Mutating a minibinder against ribosomal protein uL1

The target is large ribosomal subunit protein uL1 from the Microgenomates group.

Target sequence: MEEQPHVAKAPRGPREPKARSKKYKEAKAKIDKSKLYSLEEAVKLVKSTSYSKFDGTVELHLTVKKEGLSVQVSLPHSTGKTKKIEIANEGTIKKLEAGKIDFDVLLATPDMMPKLVPFAKLLGPRGLMPNPKNGSLIKKLEDAKNFSADTVVVKTEKKAPLIHTVVGKVSQKENELTQNTNSLLEAINRRQIIKAYMKPTMGPSVKLAVN

Starting binder sequence: SPFDFSDIEGMEYQDEDLQRLARDLDKILKLLKKGPKNKKRFNRRMLRIVRRAIRDVKKVIKRNKGDEEAQDLFGGVLFMLEMAEEYLEELLRQ

Backbone model:
């Protein structure tokens, strides 16, 4: 049967492909559903079971103990996702006064911090408060070019203690995917994690041992 | 207005400490819009207001220990005020 001419966008959430695909069934057969895989094993399986024609993403899906988690973490390797970086300036303040946020990361120098304080109500829930831990609080404007674009905000879904995020591309080296995943798990705190799954965009999920 | 905390759901928003915090933040913004005529005097005045805001937000946090949204929001405000305090203290050492 020919592929449908109009293919839906790659999934954004933890949703698996339709189970009737021959490619999916063949990929799933390589995975023991009852086994908890080490991170290294899971990365190898994800790379070998991804059947998309394009370079897919590697997703991490977590069930956590607490709702309302929001963590900002700087990953050691690129995830391939483009992010808009805003360096706080007077134009930024005007946008915030209007309630407009059109950026994914906010960098700030210390002189801007007093000006940003009144907008904590707007910035906090989006994970946009400048923070020295992830490098978004920069000492000088020229330090902005040293900021890693691989800082991600990891947060639970609105109605559930579920996290889904991206750790990289299927084509990336195994050690890059492993290191990014370890950084995310540590930033969230492993004791908060109940279940963890890793999957490619097109392919079955692999259950991770988190302890 | 982004400076008005009276619309925060699940809080006792008629709290006198919350009103003082809102006034402190308004003073910070007004002072920033005016700008410095004398750099040292401006920084001293700003530091005084920031320190007062830190005390007021700590009281808001304490009075609302059972409200997770208030803890997250005002914890963030406290963090930003503490960074501003450190910056101003450094400027005044120069």
């Amino acid at each position: 049967m020919e592929e449908q001419p109009h293919v839906a966008k790659a999934p954004r959430g933890p949703r698996e492909p339709k189970a009737r695909s021959k490619k999916y069934k063949e990929a799933k057969a390589k995975i023991d559903k009852s086994k908890l895989y080490s991170l290294e094993e899971a990365v190898k399986l994800v790379k070998s079971t991804s059947y998309s024609k394009f370079d897919g993403t590697v997703e991490l899906h977590l069930t956590v103990k607490k709702e309302g988690l929001s963590v900002q973490v700087s990953l050691p390797h690129s995830t391939g996702k483009t992010k808009k970086i805003e360096i706080a300036n007077e134009g930024t303040i005007k946008k915030l006064e209007a309630g407009k946020i059109d950026f994914d990361v906010l960098l700030a120098t210390p002189d801007m911090m007093p000006k940003l304080v009144p907008f904590a109500k707007l910035l906090g829930p989006r994970g946009l408060m400048p923070n020295p831990k992830n490098g978004s609080l920069i000492k000088k404007l020229e330090d902005a070019k040293n900021f890693s674009a691989d800082t991600v905000v990891v947060k639970t879904e609105k109605k559930a203690p579920l996290i889904h995020t991206v750790v990289g591309k299927v084509s990336q080296k195994e050690n890059e995917l492993t290191q990014n995943t370890n950084s995310l798990l540590e930033a969230i705190n492993r004791r908060q994690i109940i279940k963890a799954y890793m999957k490619p965009t097109m392919g079955p999920s692999v259950k991770l041992a988190v302890n | 207005s982004p400076f008005d905390f009276s619309d925060i759901e699940g809080m006792e928003y008629q709290d006198e400490d919350l009103q003082r915090l809102a006034r402190d933040l308004d003073k910070i913004l007004k002072l920033l819009k005016k700008g410095p005529k004398n750099k040292k005097r401006f920084n001293r005045r700003m530091l005084r207001i920031v320190r007062r805001a830190i005390r007021d937000v700590k009281k808001v946090i304490k009075r609302n220990k059972g409200d997770e949204e208030a803890q997250d929001l005002f914890g963030g405000v406290l963090f930003m005020l503490e960074m501003a305090e450190e910056y101003l203290e450094e400027l005044l050492r120069q």

All structures and binding effects here are computed predictions, not experimental findings.

Mutant 1. The starting binder is the first template. M80F changes a methionine in its third helix that rests against target M113, L116, V117 and M129. Is the target predicted to be bound less tightly? Result: Yes, much less tightly. No reliable bound arrangement emerges. A rigid ring probably cannot follow this hydrophobic surface as flexible methionine does.

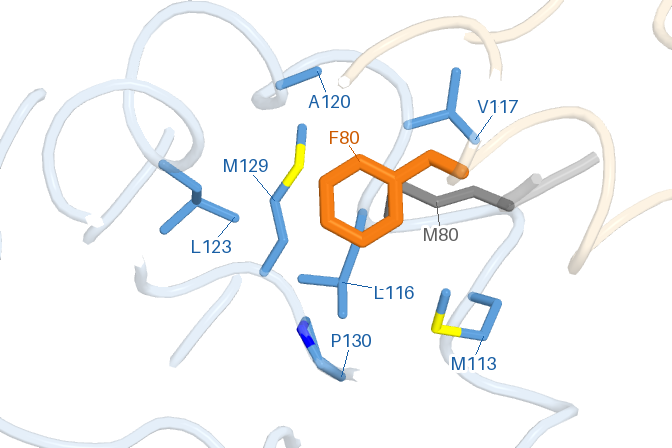
M80F, with the old side chain gray, the new one orange, and target residues including M113, L116, V117 and M129 blue. Each close-up shows one of several predicted models, with close polar atoms joined by dashes; the text counts only contacts that most of the models share.

Mutant 2. L73A shortens a third-helix binder leucine lying against target A120 and K121. Does it give better predicted affinity than the template has? Result: No, far poorer affinity. The binder's placement becomes uncertain, perhaps because alanine leaves this patch uncovered.

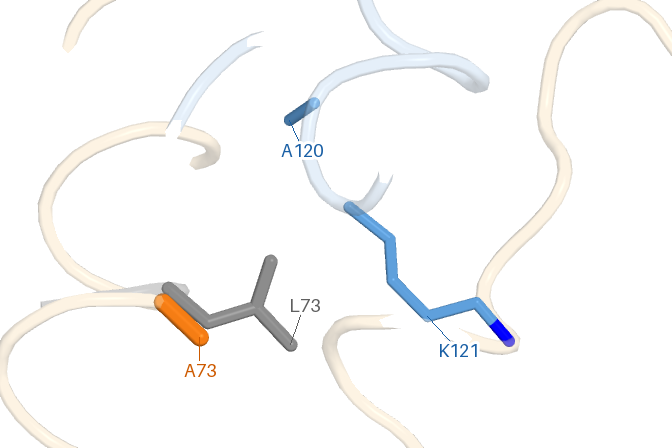
L73A laid onto the template's pose, beside target A120 and K121.

Mutant 3. A84L enlarges a third-helix binder alanine that meets target P114. Is it predicted to be harmful or helpful? Result: Very harmful, apparently. The model finds no convincing complex. The helix likely sits too close to the proline to admit leucine.

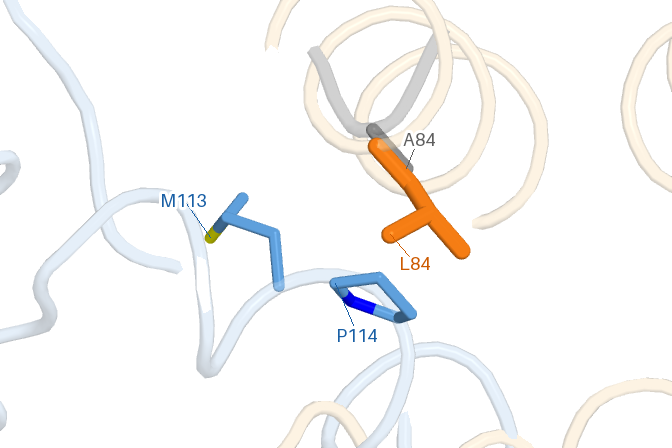
A84L overlaid on the template's pose, near target M113 and P114.

Mutant 4. L81V alters the binder's third helix where leucine touches target V117. Is binding expected to loosen? Result: Yes, it loosens. The docking is unreliable. Valine is still hydrophobic, but it has less reach and suits helices less well, and either could matter.

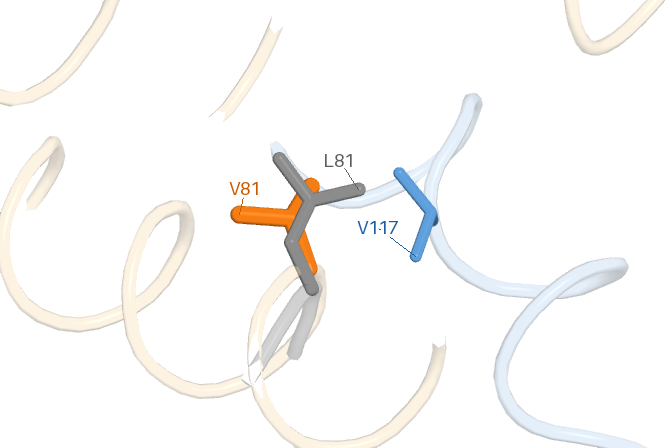
L81V beside target V117.

Mutant 5. M80Y, L81F and Y87V all fall in the binder's third helix. M80 contacts target M113, L116, V117 and M129, L81 contacts V117, and Y87 contacts P110 and D111. Does predicted affinity beat the template's? Result: No, it is far poorer. No dependable pose appears. A ring at 80 may misfit as in mutant 1, but the three effects cannot be separated.

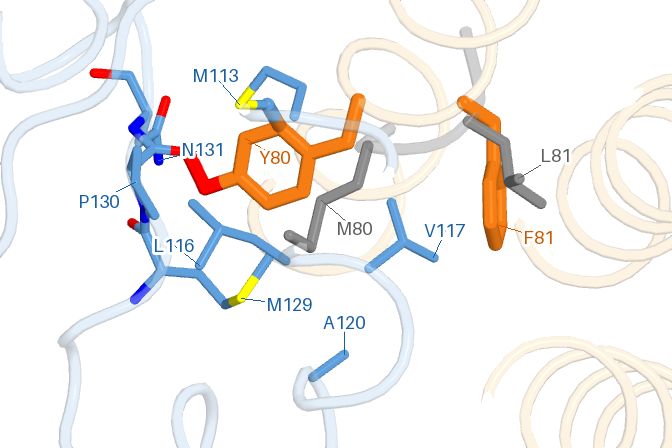
M80Y and L81F among target M113, L116, V117 and M129.

Mutant 6. Y87F removes the hydroxyl from the binder tyrosine lying on target P110 and D111. Does the model find this harmful or helpful? Result: Neither, apparently. Phenylalanine keeps both contacts, suggesting that the ring does the packing and the hydroxyl adds little. The template retains Y87.

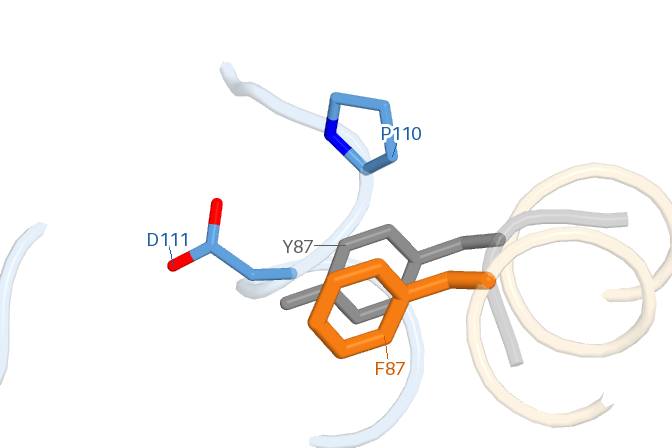
Y87F beside target P110 and D111.

Mutant 7. L73M, M80V and M83Q change three third-helix binder residues. L73 meets target A120 and K121, M80 meets M113, L116, V117 and M129, and M83 meets M113 and L137. Will the modelled hold on the target weaken? Result: Yes, it weakens. The complex is poorly defined. Shortening residue 80 or putting polar glutamine against hydrophobic partners could be responsible, though no mutation is tested alone.

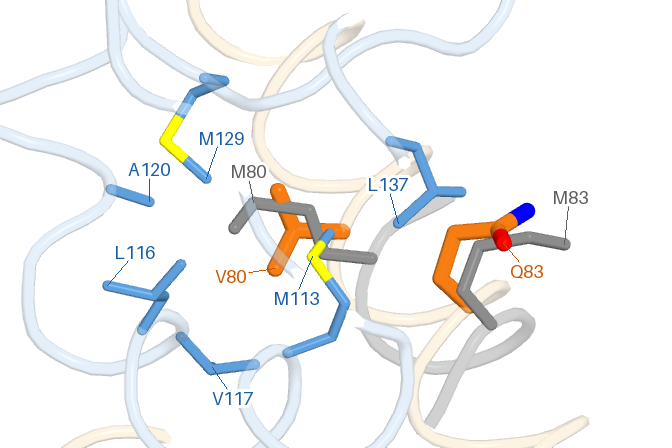
M80V and M83Q near target M113, L116, V117, M129 and L137.

Mutant 8. L81K puts a charge in place of the binder leucine touching target V117. Is computed affinity better than the template's? Result: No, much poorer. The binder finds no clear position. Burying a charge against valine is probably costly, and together with mutant 4 this suggests a need for leucine's hydrophobicity and shape.

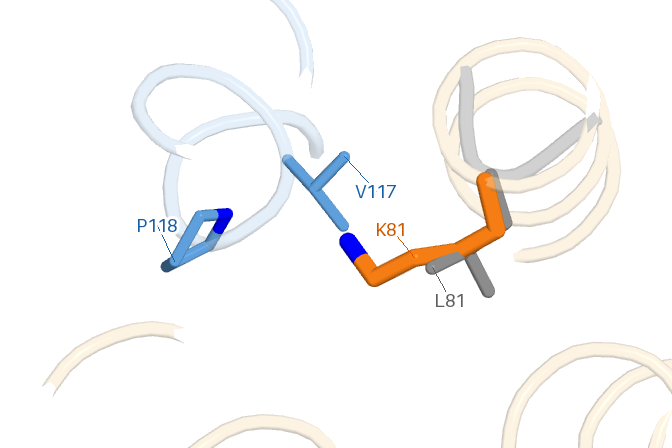
L81K superimposed on the template's pose, near target V117 and P118.

Mutant 9. I8M changes a residue in the binder's opening loop that only grazes target K121. Is the predicted effect harmful or helpful? Result: Neither, apparently. Methionine makes no lasting target contact, so the original touch probably contributes little. I8 stays.

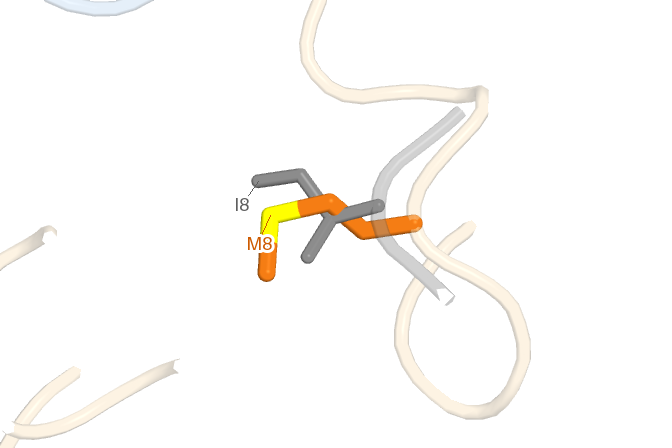
I8M with the old binder laid onto the new pose and no target residue near enough to draw.

Mutant 10. P2V, L32W and Y87K are made together. In the binder, loop residue P2 brushes target P118 and F119, first-helix L32 leans on P114 and K115, and Y87 covers P110 and D111. Is looser binding predicted? Result: Yes, far looser. No trustworthy arrangement is found. Tryptophan may crowd the interface, or the lost ring at 87 may matter, but neither is isolated.

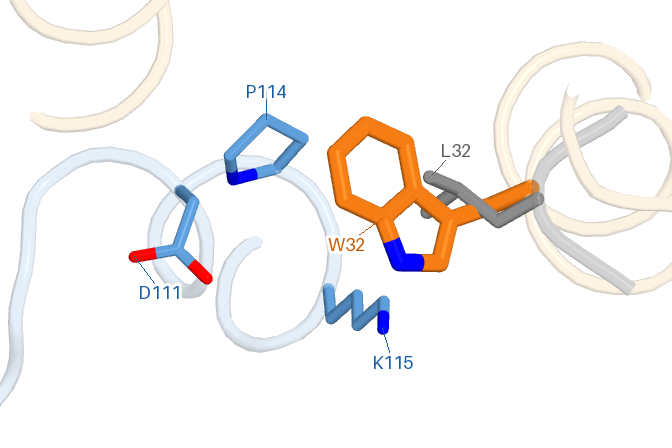
L32W placed on the template's pose, near target D111, P114 and K115.

Mutant 11. L73F puts an aromatic ring where the binder's leucine meets target A120 and K121. Does predicted affinity exceed the template's? Result: Yes, by a large margin. F73 keeps both partners and adds target G124 and M129. Binder L29 also gains contact with target F119, and binder M80 with target P130. The ring likely fills space beside the glycine that leucine leaves open, consistent with the loss seen for alanine. This mutant becomes the template.

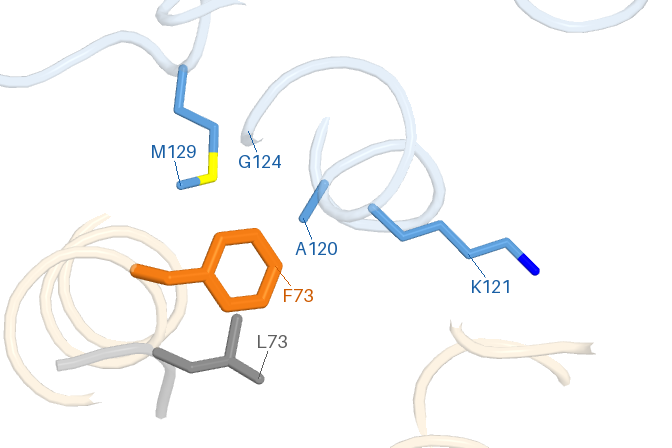
L73F beside target A120, K121, G124 and M129.

Mutant 12. S1D adds an acidic side chain at the binder's first residue, which has no stable target contact. Is it modelled as harmful or helpful? Result: Neither, apparently. D1 just brushes target K121, and a loose chain end probably gains little from the opposite charge. S1 remains.

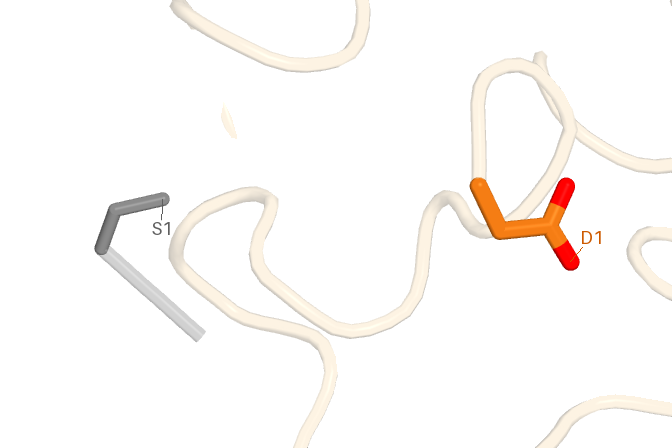
S1D with the old binder overlaid on the new pose and no target residue within drawing range.

Mutant 13. E68Q, F79W and L88D lie in the binder's third helix. In the template, E68 skims target G68, F79 rests on target N131, P132 and L137, and L88 has no regular target partner. Is the target expected to be held less tightly? Result: Yes, much less tightly. The pose becomes uncertain. Tryptophan may be too bulky, or aspartate may destabilize the helix, but the cause is unresolved.

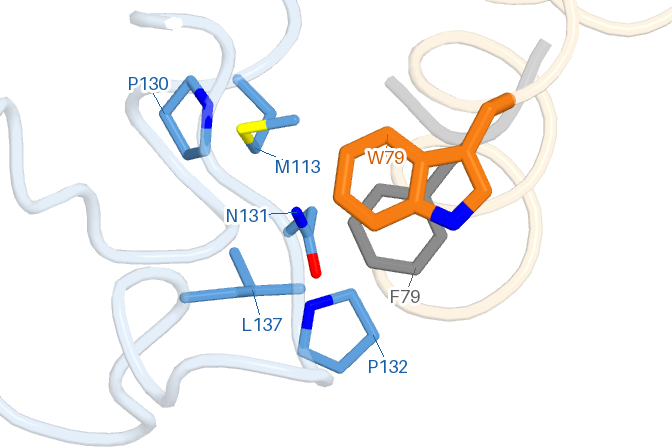
F79W near target M113, P130, N131, P132 and L137.

Mutant 14. S1Q places a longer, neutral side chain at the binder's tip, where serine has no persistent target partner. Does predicted affinity improve on the template's? Result: No, it is about equal. Glutamine finds no steady partner either, so this position seems to matter little. The template is unchanged.

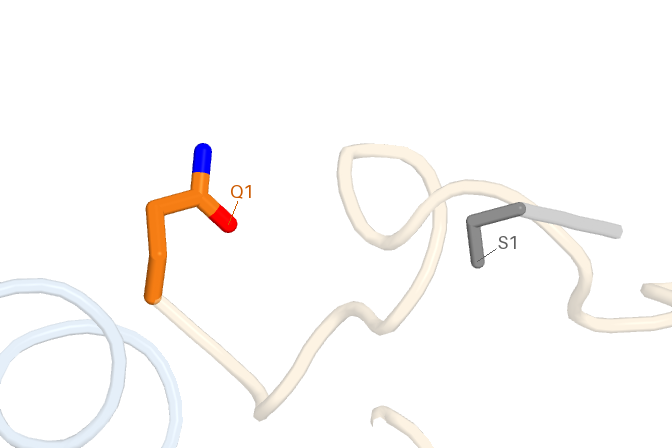
S1Q with the old binder set on the new pose and no target residue close enough to show.

Mutant 15. L29I, E68K and F73V are combined. The binder's first-helix L29 touches target P118 and F119, its E68 skims target G68, and its F73 covers target A120, K121, G124 and M129. Is the set predicted to harm or help? Result: Very harmful, apparently. I29 keeps only P118, while K68 and V73 make no sustained contact. Binder V77 and M80 pick up target A120, but binder F79 loses target L137 and M80 loses target P130. Removing the ring at 73 is a plausible cause given mutant 11, although the other mutations may contribute.

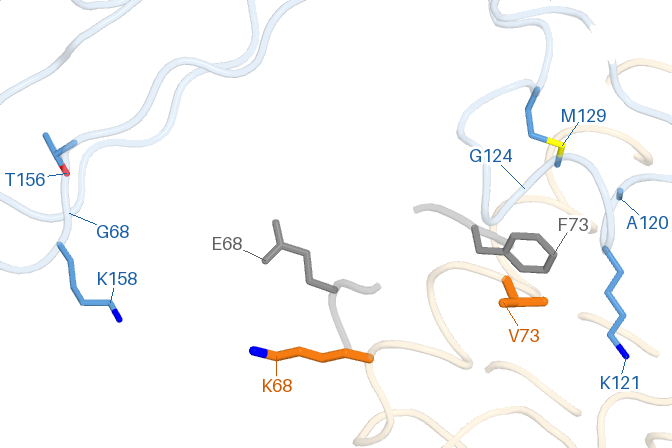
F73V and E68K, with target residues including G68, A120, K121, G124 and M129.

Mutant 16. E69K, D72E and M83V are all in the binder's third helix. E69 and D72 lack steady target contacts, while M83 touches target M113 and L137. Will predicted binding be less tight? Result: No, it is tighter. V83 keeps both partners and adds target P110, while K69 and E72 still have none. Compact valine may seat the helix better, but the other two could act through charge or helix stability, so none earns sole credit. All three are carried forward.

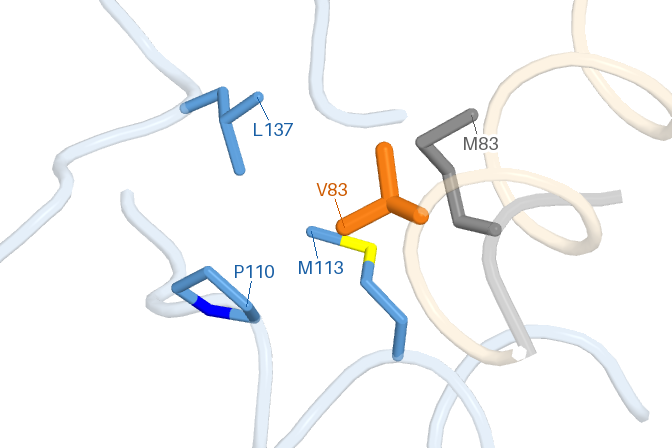
M83V beside target P110, M113 and L137.

Mutant 16 is the best design overall. It carries E69K, D72E, L73F and M83V, has a confidently modelled interface, and is predicted to bind far better than the starting binder.

Final binder sequence: SPFDFSDIEGMEYQDEDLQRLARDLDKILKLLKKGPKNKKRFNRRMLRIVRRAIRDVKKVIKRNKGDEKAQEFFGGVLFMLEVAEEYLEELLRQ

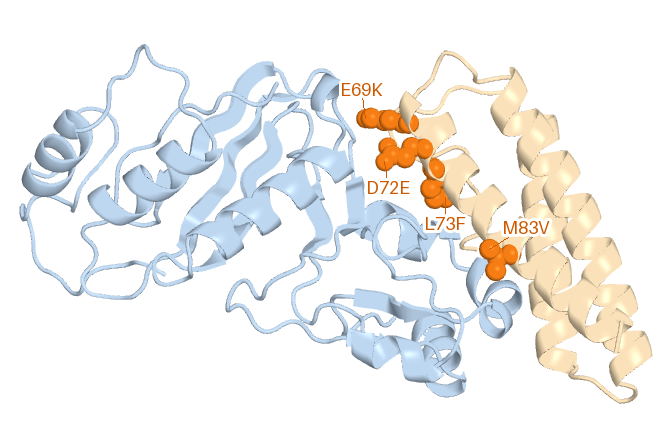
The final complex, with the target pale blue, the binder pale orange and side chains that differ from the start as orange spheres.

For this target, the predictions favor a binder helix laying well-fitted hydrophobic side chains along target P110 to L137. They favor phenylalanine at binder position 73, reaching target G124 and M129, and flexible methionine at 80, against target M113, L116, V117 and M129. Leucine suits binder position 81, small alanine suits 84, and either tyrosine or phenylalanine serves at 87. Valine at 83 is supported only together with K69 and E72.

Binder F79 covers target P132 and L137, and binder L29 and L32 cover target P118, F119 and K115, though none is tested alone. Binder D4 and D7 hold target K121 through a backbone hydrogen bond and a salt bridge, respectively, while the mutations at binder positions 1 and 8 make little predicted difference. The predictions argue against a small side chain at binder position 73, a ring at 80, a shorter or charged residue at 81, and added bulk at 84.